The target is barrier-to-autointegration factor-like protein from Myripristis murdjan.

Target sequence: MNSSNKHQNFVSKPMEDKAVTDMPGIRGALGKRLQKQGFDKAYMLLGKFVAHKKNTEKFAKWLRETFGASAQQADICTRSLQEWCEIFLSTPTSCLDTTTSRPDTPTSCLDTPTSW

Starting antibody Fv, with heavy (HC) and light (LC) chains each numbered sequentially: VH: QVQLPESGPRLVKPSETLSLTCSVSGESITSGNYRWTWIRQHPGKGLEWIGNILFTGSTKYSPSLKTRLTISIDTSKNQFYLRLNSATAADTAVYYCARLNRSLDDDEGVSAVMDVWGQGTTVTVSS VL: DIVMTQSPLSLPVTPGEPASISCRSSQSSEDSSILSIYDWYLQKPGQSPQLLIYLASKRASGVPDRFSGSGSGTYFTLKISRVEAEDVGVYYCMQHTLGSSTFGQGTKVEIK

Modelled complex:
């Protein structure tokens, strides 16, 4: 598996129906555990990430505690989702946060320090 | 080979806006997932990260400069920019642009490196 | 805000002798699920900074074997097994997190 291509392929293209194992950090036993629990598509992890949108630590911790991801796997997967969101879901940062975290309603504008 | 020359006025009066340009040569500013970065170095002091921008316009700013800082990008000119409003003598520094290269590798982990640097431009804020 | 603290800030060395620089992050990583990325940069006199060590321990292209990095959590070390005259300059650790970077204060290495 060419890891450079996996990272670029994931973050540079629309999510569509990509398998969860197409995500950086997701392979082997972790991929199988996710699939057994019904998380066979990358967009399902994106959905969980968005649900934790203001707390990358919580998403990474959830992945470790619920599916036994290693610290490195959780870190890589979380960062790949954040990068994907920066490219496909962000509005320009100038729409961001005059206060801190963020507020947002319908946009997926990423808050500078934290978030989502 | 990729080069990142900085340009702009070398003398700025207090209260005016400090404006710099980084011209990316040797590659398209939209190639890869680089974050295009500004860093400065005050006389006799260490490096200070200012902020960066992704080709989509998404920015990250140093908290200490955020209220005065705008980083922007023009992909058609292959350039990105620094604007720092309300300049003071404390903004006197050598300003660098740099390319932050991020890689997420299942086996080796996460890397994020400033792998290309400009040669720096000195900006003096003085009456 | 993350603060990166280097020690020592000034390091006079004799050529041929070892040197060691430490870097500590104020970020608590004890229960963190997001790992911090640590690099070392060298700024030789009159030059722009250049990457020396990445991923805490991997040498950049062209960096001699006498440079090594190590550490985990919030404490990291750069070692030069035998200092040479060309190694003079200011060494910076850098921490990268989710899109932001922070440099240490720098350690000036000079021949005594």
């Amino acid at each position: 598996m060419n890891s450079s291509n996996k990272h670029q392929n994931f973050v540079s293209k629309p999510m569509e129906d990509k398998a969860v194992t197409d995500m950086p950090g997701i392979r082997g036993a972790l991929g199988k555990r996710l699939q057994k629990q019904g998380f066979d598509k990358a967009y399902m992890l994106l959905g969980k990430f968005v649900a934790h949108k203001k707390n990358t630590e919580k998403f990474a911790k959830w992945l470790r505690e619920t599916f036994g991801a290693s610290a490195q796997q959780a870190d890589i997967c979380t960062r790949s989702l954040q990068e994907w969101c920066e490219i496909f879901l962000s509005t320009p940062t100038s729409c961001l946060d005059t206060t801190t975290s963020r507020p947002d309603t319908p946009t997926s504008c990423l808050d500078t320090p934290t978030s989502w | 080979q990729v080069q990142l020359p900085e340009s702009g006025p070398r003398l700025v009066k207090p209260s005016e806006t400090l404006s710099l340009t980084c011209s990316v040569s040797g590659e398209s500013i939209t190639s890869g997932n680089y974050r295009w970065t500004w860093i400065r170095q005050h006389p006799g002091k260490g490096l200070e990260w200012i902020g960066n921008i992704l080709f989509t316009g998404s920015t990250k700013y140093s908290p200490s400069l955020k209220t005065r800082l705008t980083i922007s990008i023009d992909t058609s000119k292959n350039q990105f920019y620094l604007r720092l409003n309300s300049a003071t003598a404390a903004d006197t520094a050598v300003y660098y642009c740099a390319r932050l290269n991020r890689s997420l590798d299942d086996d080796e982990g996460v890397s994020a490196v400033m792998d290309v640097w400009g040669q720096g431009t000195t900006v003096t804020v003085s009456s | 805000d993350i603060v990166m603290t280097q020690s020592p800030l000034s390091l006079p060395v004799t050529p041929g002798e070892p040197a060691s620089i430490s870097c500590r992050s104020s970020q608590s990583s004890e229960d963190s699920s997001i790992l911090s990325i640590y690099d070392w940069y060298l700024q030789k006199p009159g030059q722009s900074p250049q990457l020396l060590i990445y991923l805490a321990s991997k040498r950049a292209s062209g960096v001699p074997d006498r440079f090594s990095g190590s550490g985990s959590g919030t404490y990291f070390t750069l070692k030069i097994s035998r200092v040479e005259a060309e190694d003079v300059g200011v060494y910076y650790c850098m921490q990268h997190t989710l899109g932001s970077s922070t440099f240490g204060q720098g350690t000036k290495v000079e021949i005594k």

All structures and binding effects here are computed rather than measured.

The LC L98->G mutant shows much poorer predicted binding than the starting parent sequence. This CDR-L3 leucine rests against target T56, R79 and Q82, and without it no reliable complex emerges. Glycine probably costs that packing and may also loosen the loop.

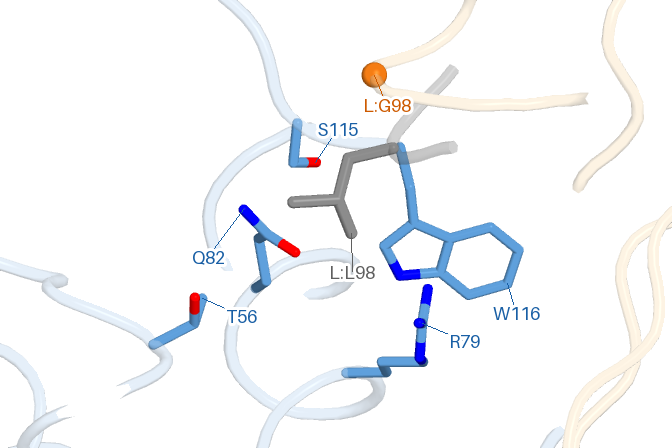
LC L98->G beside target T56, R79 and Q82, with the old side chain gray, the new one orange and target residues blue. In every panel, a dashed line is a polar contact in that particular model; the text counts only contacts that most of the models share.

For HC D106->V/G109->W, predicted affinity is far lower than for the parent sequence. In CDR-H3, D106 forms a salt bridge with target K6, hydrogen-bonds to the G25 backbone and lies against R27, while HC G109 just grazes target Q72 and I76. The mutant has no dependable pose, and lost charge, added bulk or both could be responsible.

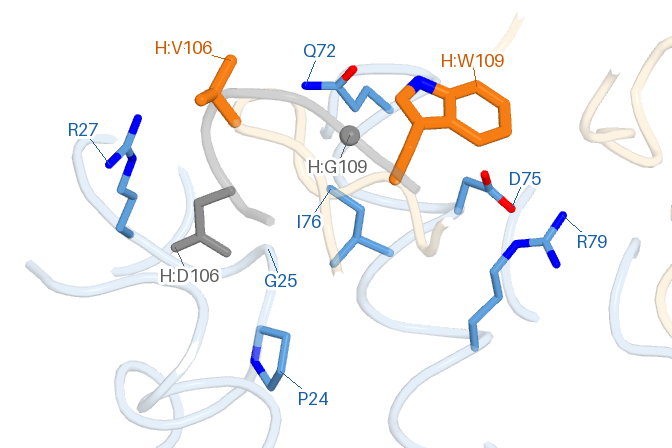
HC D106->V/G109->W laid onto the earlier pose, near target G25, R27, Q72 and I76.

It would seem that LC S32->K/I34->Q leaves modelled affinity much lower. Both CDR-L1 residues originally hydrogen-bond to target E57, and the isoleucine also packs against T56, E57 and T78. Lysine might look suited to a glutamate, but combined with a polar replacement for isoleucine it yields no convincing complex.

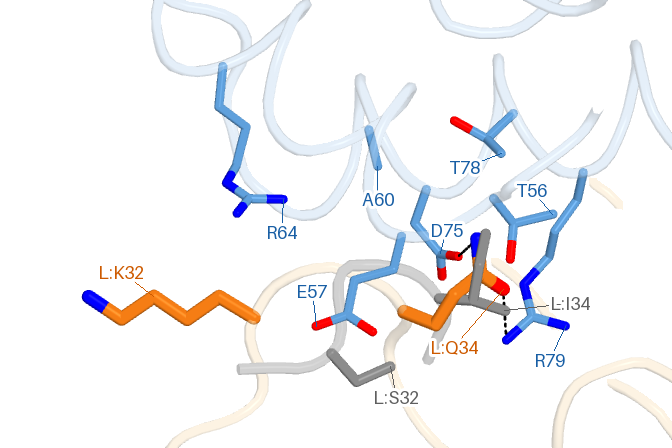
LC S32->K/I34->Q with target T56, E57 and T78.

HC D106->P sends predicted affinity sharply down. The mutant cannot be placed reliably, plausibly because proline offers neither a charge for target K6 nor a side-chain hydrogen bond for G25. It also restricts the loop's backbone.

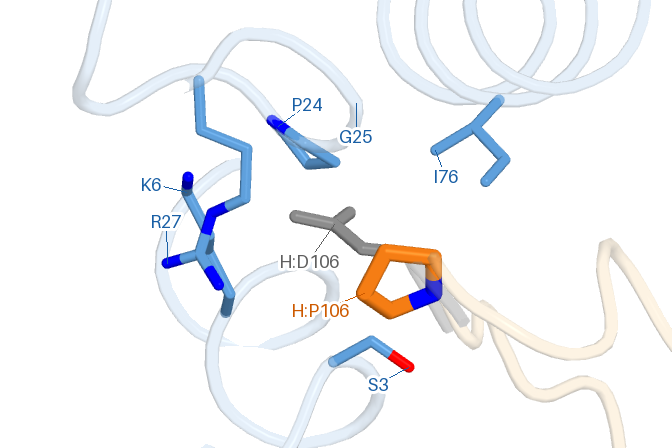
HC D106->P with target K6, G25 and R27.

Computed affinity after HC G109->T stands far below that of the parent sequence. Glycine's faint contact with target Q72 and I76 hardly explains why a clear pose disappears. The loop may need glycine's small size or unusual backbone angles here, which would also fit the tryptophan mutant.

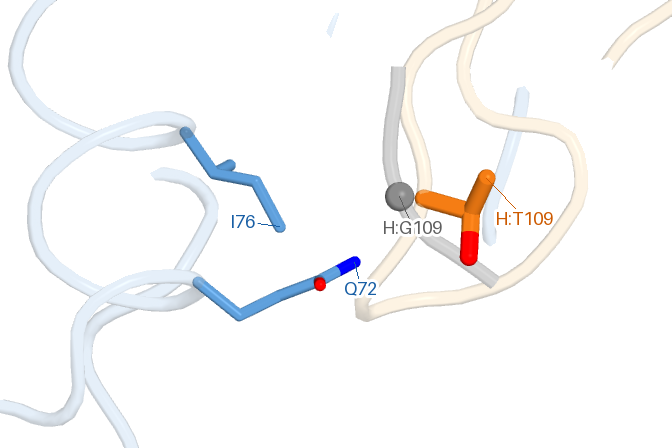
HC G109->T beside target Q72 and I76.

Introduced into the binder, HC G32->V improves predicted affinity. This CDR-H1 glycine has no lasting target contact, whereas valine reaches target V11, S12 and I87, apparently covering an unused, largely hydrophobic patch. HC S58 also gains a hydrogen bond to target E86. The swap joins the parent sequence.

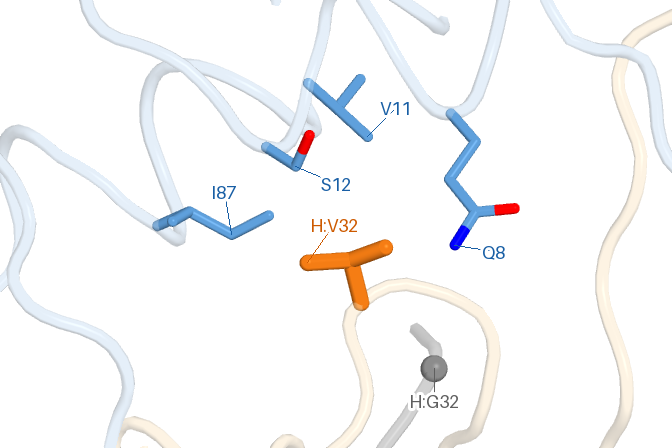
HC G32->V near target V11, S12 and I87, with the old binder laid onto the new pose.

The LC I34->G mutant shows much weaker binding in the prediction. Packing against target T56, E57 and T78 gives way to a glancing contact with D75. The binder shifts, and LC S32 and S33 lose their hydrogen bonds to target E57, so the isoleucine seems to seat its neighbours too.

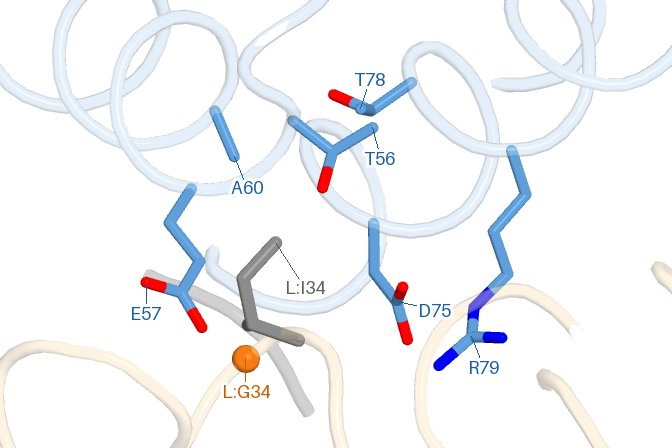
LC I34->G with target T56, E57, D75 and T78.

With HC T30->S/HC L104->Y/LC I37->F, expected affinity is far lower than for the parent sequence. No trustworthy pose remains. HC L104 has the most to lose, since it nestles among target H7, R79 and S80, while HC T30 has no stable contact and LC I37 only skims target R79. Tyrosine may fit poorly, but this mutant doesn't isolate it.

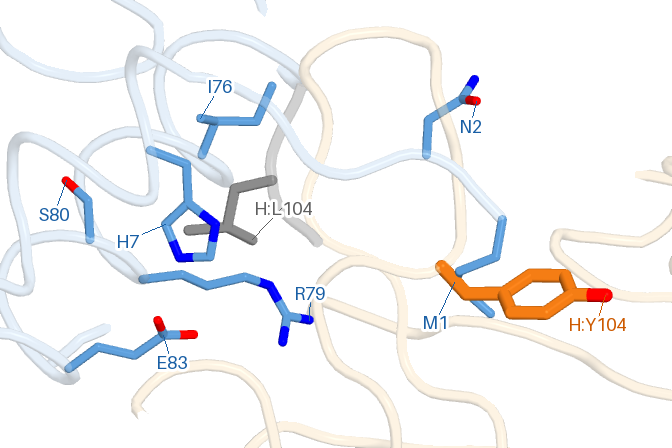
HC L104->Y laid onto the earlier pose, among target H7, R79 and S80.

It appears that HC L54->P/LC S32->R leaves predicted affinity lower. Proline gives up the CDR-H2 leucine's packing on target E86, and nearby HC T56 and S58 lose their hydrogen bonds to that residue, suggesting a disturbed loop. The arginine only brushes target E57 and R64, where serine had a hydrogen bond to E57.

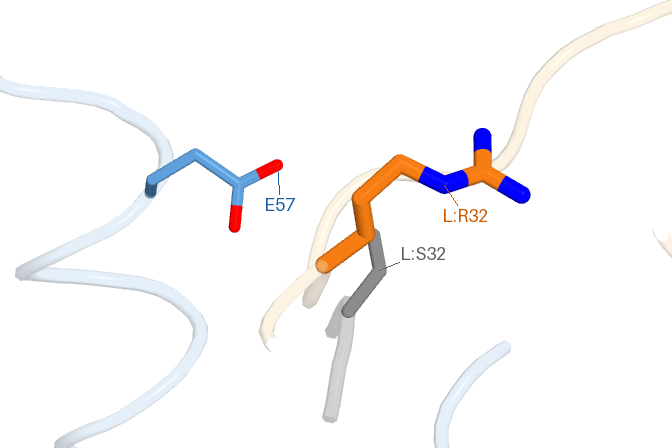
LC S32->R beside target E57.

LC S33->Y/I34->M moves predicted affinity up. Tyrosine keeps serine's contacts with target E57 and A60, extends along K61 and R64, and hydrogen-bonds to E65. An aromatic ring suits the long aliphatic stems of lysine and arginine. Methionine retains isoleucine's packing and adds target D75. Either swap could drive the gain, which comes despite some lost contacts at HC L104, and both are carried forward.

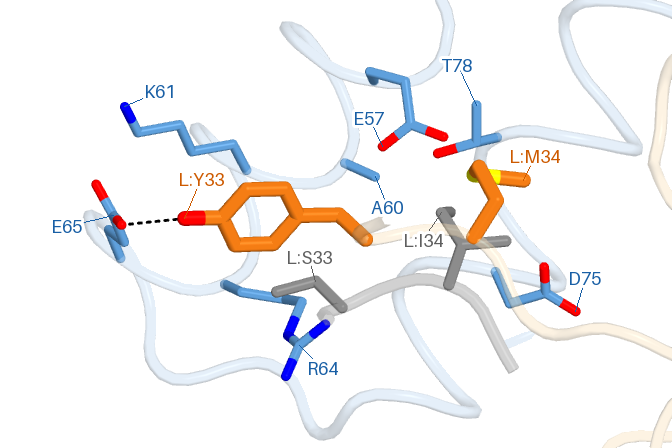
LC S33->Y/I34->M with target E57, K61, R64, E65 and D75.

Modelled affinity after HC T56->F/HC D107->S/LC Y33->F stands far below that of the parent sequence. Each swap removes a polar group: the threonine hydroxyl that bonds to the target E86 backbone, the carboxylate paired with R27, and the tyrosine hydroxyl that bonds to E65. No credible complex results, and the three effects can't be separated.

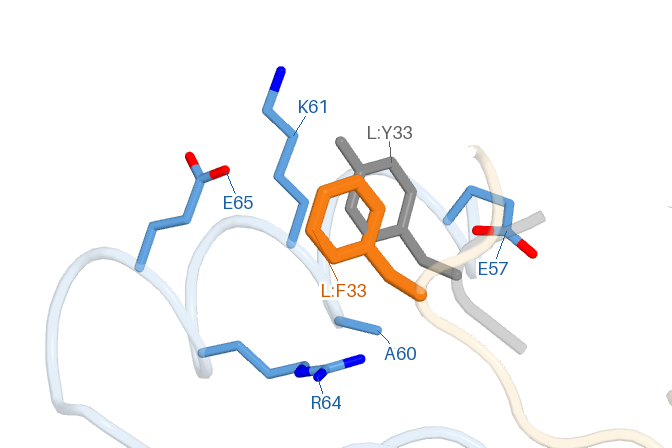
LC Y33->F with target K61, R64 and E65.

Introduced together, HC N33->V/HC T56->S/LC H96->S give improved predicted affinity. Valine packs against target S3 and H7, where asparagine only grazes H7 and Q8. HC S56 keeps the bond to the target E86 backbone but drops the I87 contact, and LC position 96 has no steady contact either way. CDR-H3 also seems to settle, with R102 and S103 gaining packing and L104 regaining its backbone bond to target H7. All three swaps enter the parent sequence, their individual shares unknown.

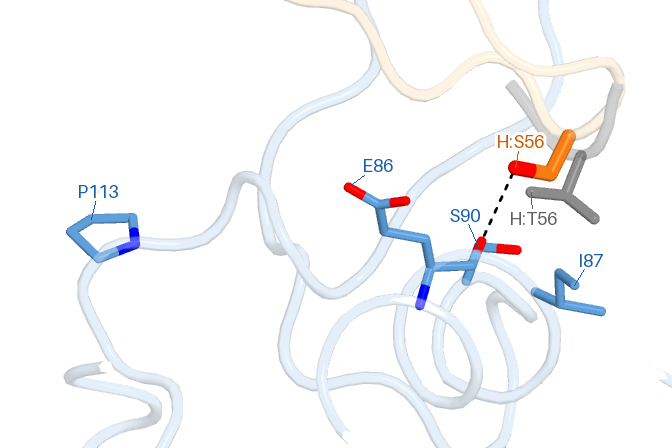
HC T56->S near target E86, I87 and S90.

The HC R35->K/LC S32->R/LC Y54->I mutant shows essentially unchanged predicted binding. Lysine preserves the salt bridge to target E86, and arginine turns the hydrogen bond to E57 into a salt bridge. Meanwhile, LC framework position 54 and HC V113 lose their packing on target M1. Gains and losses may cancel, and the parent sequence stays as it is.

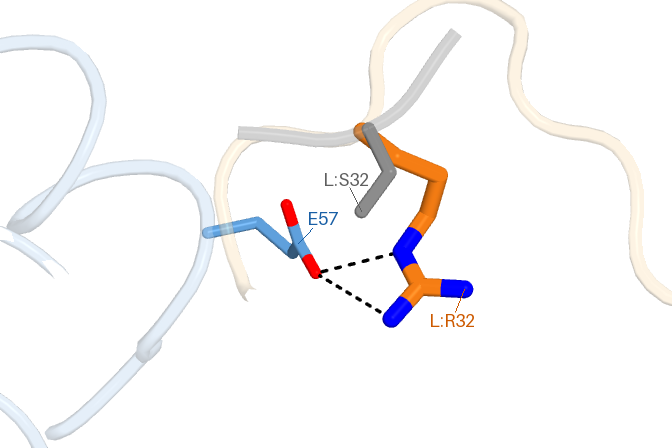
LC S32->R with target E57.

For HC V33->N/L104->Y, computed affinity is much lower than for the parent sequence. Asparagine hydrogen-bonds to target H7 and Q8, but tyrosine keeps none of leucine's contacts with H7, R79 and S80. The binder shifts, bringing HC R102 close to the like-charged target R79. Both mutants containing this tyrosine fare badly, which casts suspicion on it, though neither tests it alone.

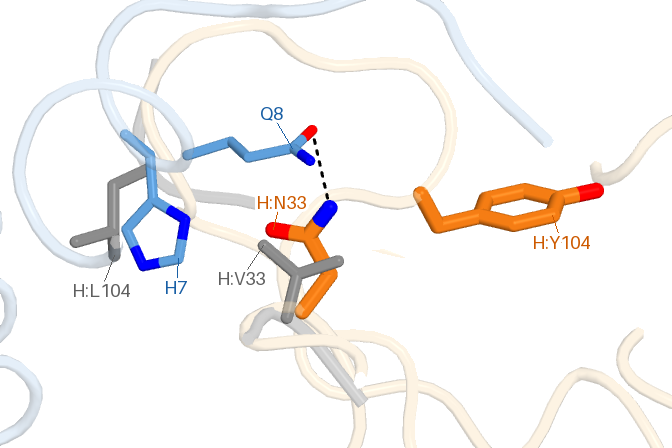
HC V33->N/L104->Y near target H7 and Q8, with the old binder laid onto the new pose.

It would seem that HC S58->H/LC L98->H lowers expected affinity. HC H58 still lies against target E86 but lacks serine's hydrogen bond. LC H98 only skims the target T56, R79 and Q82 surface that leucine covers. A flat, polar ring may be a poor substitute at either site.

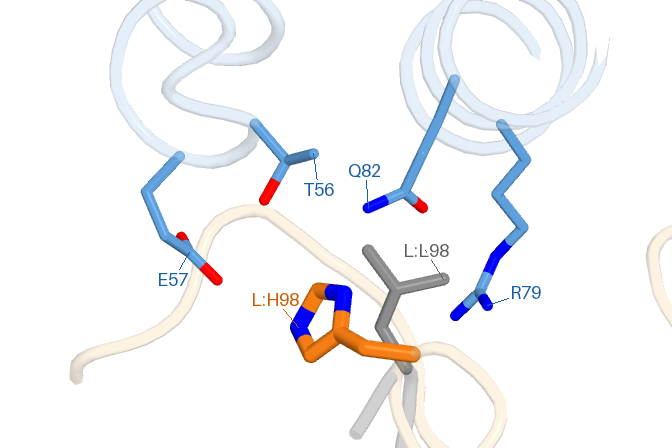
LC L98->H with target T56, E57, R79 and Q82.

HC N101->E/L104->F brings predicted affinity down. Glutamate loses asparagine's hydrogen bond to the target M1 backbone. Phenylalanine adds target I76 and E83 to leucine's packing partners but drops the backbone bond to H7, and HC S103, D106 and V113 each lose a contact. Touching more residues at one position apparently doesn't offset losses along CDR-H3.

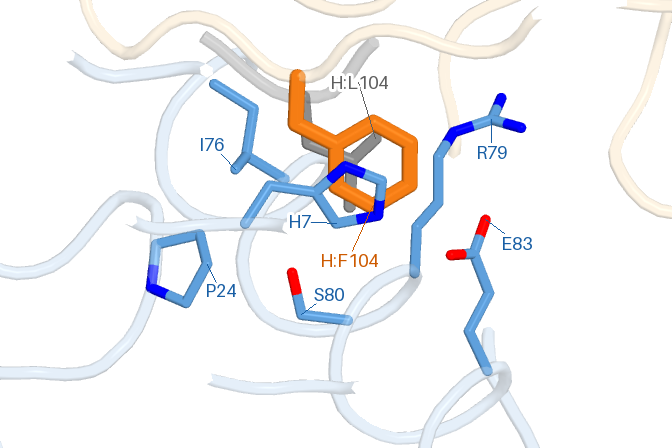
HC L104->F among target H7, I76, R79, S80 and E83.

Predicted affinity after HC D105->Q/V110->G stands far below that of the parent sequence. Glutamine gains a backbone hydrogen bond to target N5 where aspartate makes little contact, but glycine abandons valine's packing on target I76 and R79. The pose moves and HC L104 loses part of its hold, so the valine may help anchor the loop.

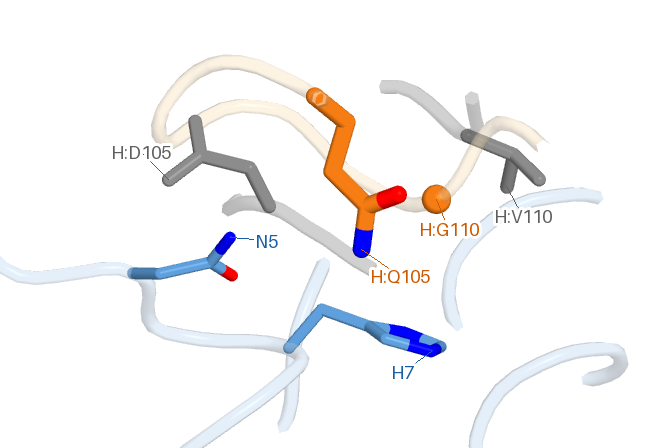
HC D105->Q/V110->G near target N5 and H7, with the old binder laid onto the new pose.

The best design overall carries HC G32->V/N33->V/T56->S and LC S33->Y/I34->M/H96->S. It is predicted to bind far better than the starting antibody, with a confidently modelled interface.

Final sequence: VH: QVQLPESGPRLVKPSETLSLTCSVSGESITSVVYRWTWIRQHPGKGLEWIGNILFSGSTKYSPSLKTRLTISIDTSKNQFYLRLNSATAADTAVYYCARLNRSLDDDEGVSAVMDVWGQGTTVTVSS VL: DIVMTQSPLSLPVTPGEPASISCRSSQSSEDSYMLSIYDWYLQKPGQSPQLLIYLASKRASGVPDRFSGSGSGTYFTLKISRVEAEDVGVYYCMQSTLGSSTFGQGTKVEIK

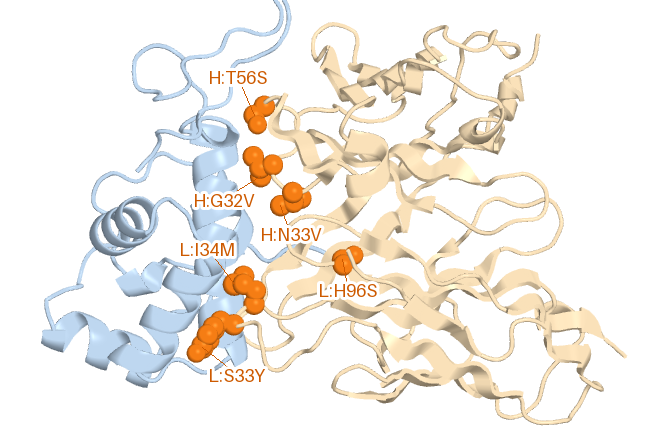
The final complex, with the target pale blue, the binder pale orange and side chains that differ from the start as orange spheres.

For this target, the predictions favor aliphatic side chains around target R79: HC L104, HC V110 and LC L98. They favor acidic HC D106 and D107 facing target K6 and R27, and basic side chains at HC 102 and 35 facing target E83 and E86, with small hydroxyl residues at HC 56 and 58 also bonding to E86.

The predicted gains accompany extra packing by the first CDR of each chain. Valines at HC 32 and 33 cover the target's N-terminal stretch and I87, LC Y33 lies along target K61 and R64 and reaches E65, and a hydrophobic side chain at LC 34 sits against target T56 and T78.

The predictions argue against cutting packing residues down to glycine, enlarging HC G109 or replacing HC D106. Less certainly, since the evidence comes from combined swaps, they also disfavor aromatics at HC 104, proline at HC 54 and removing polar groups that already have a partner on the target.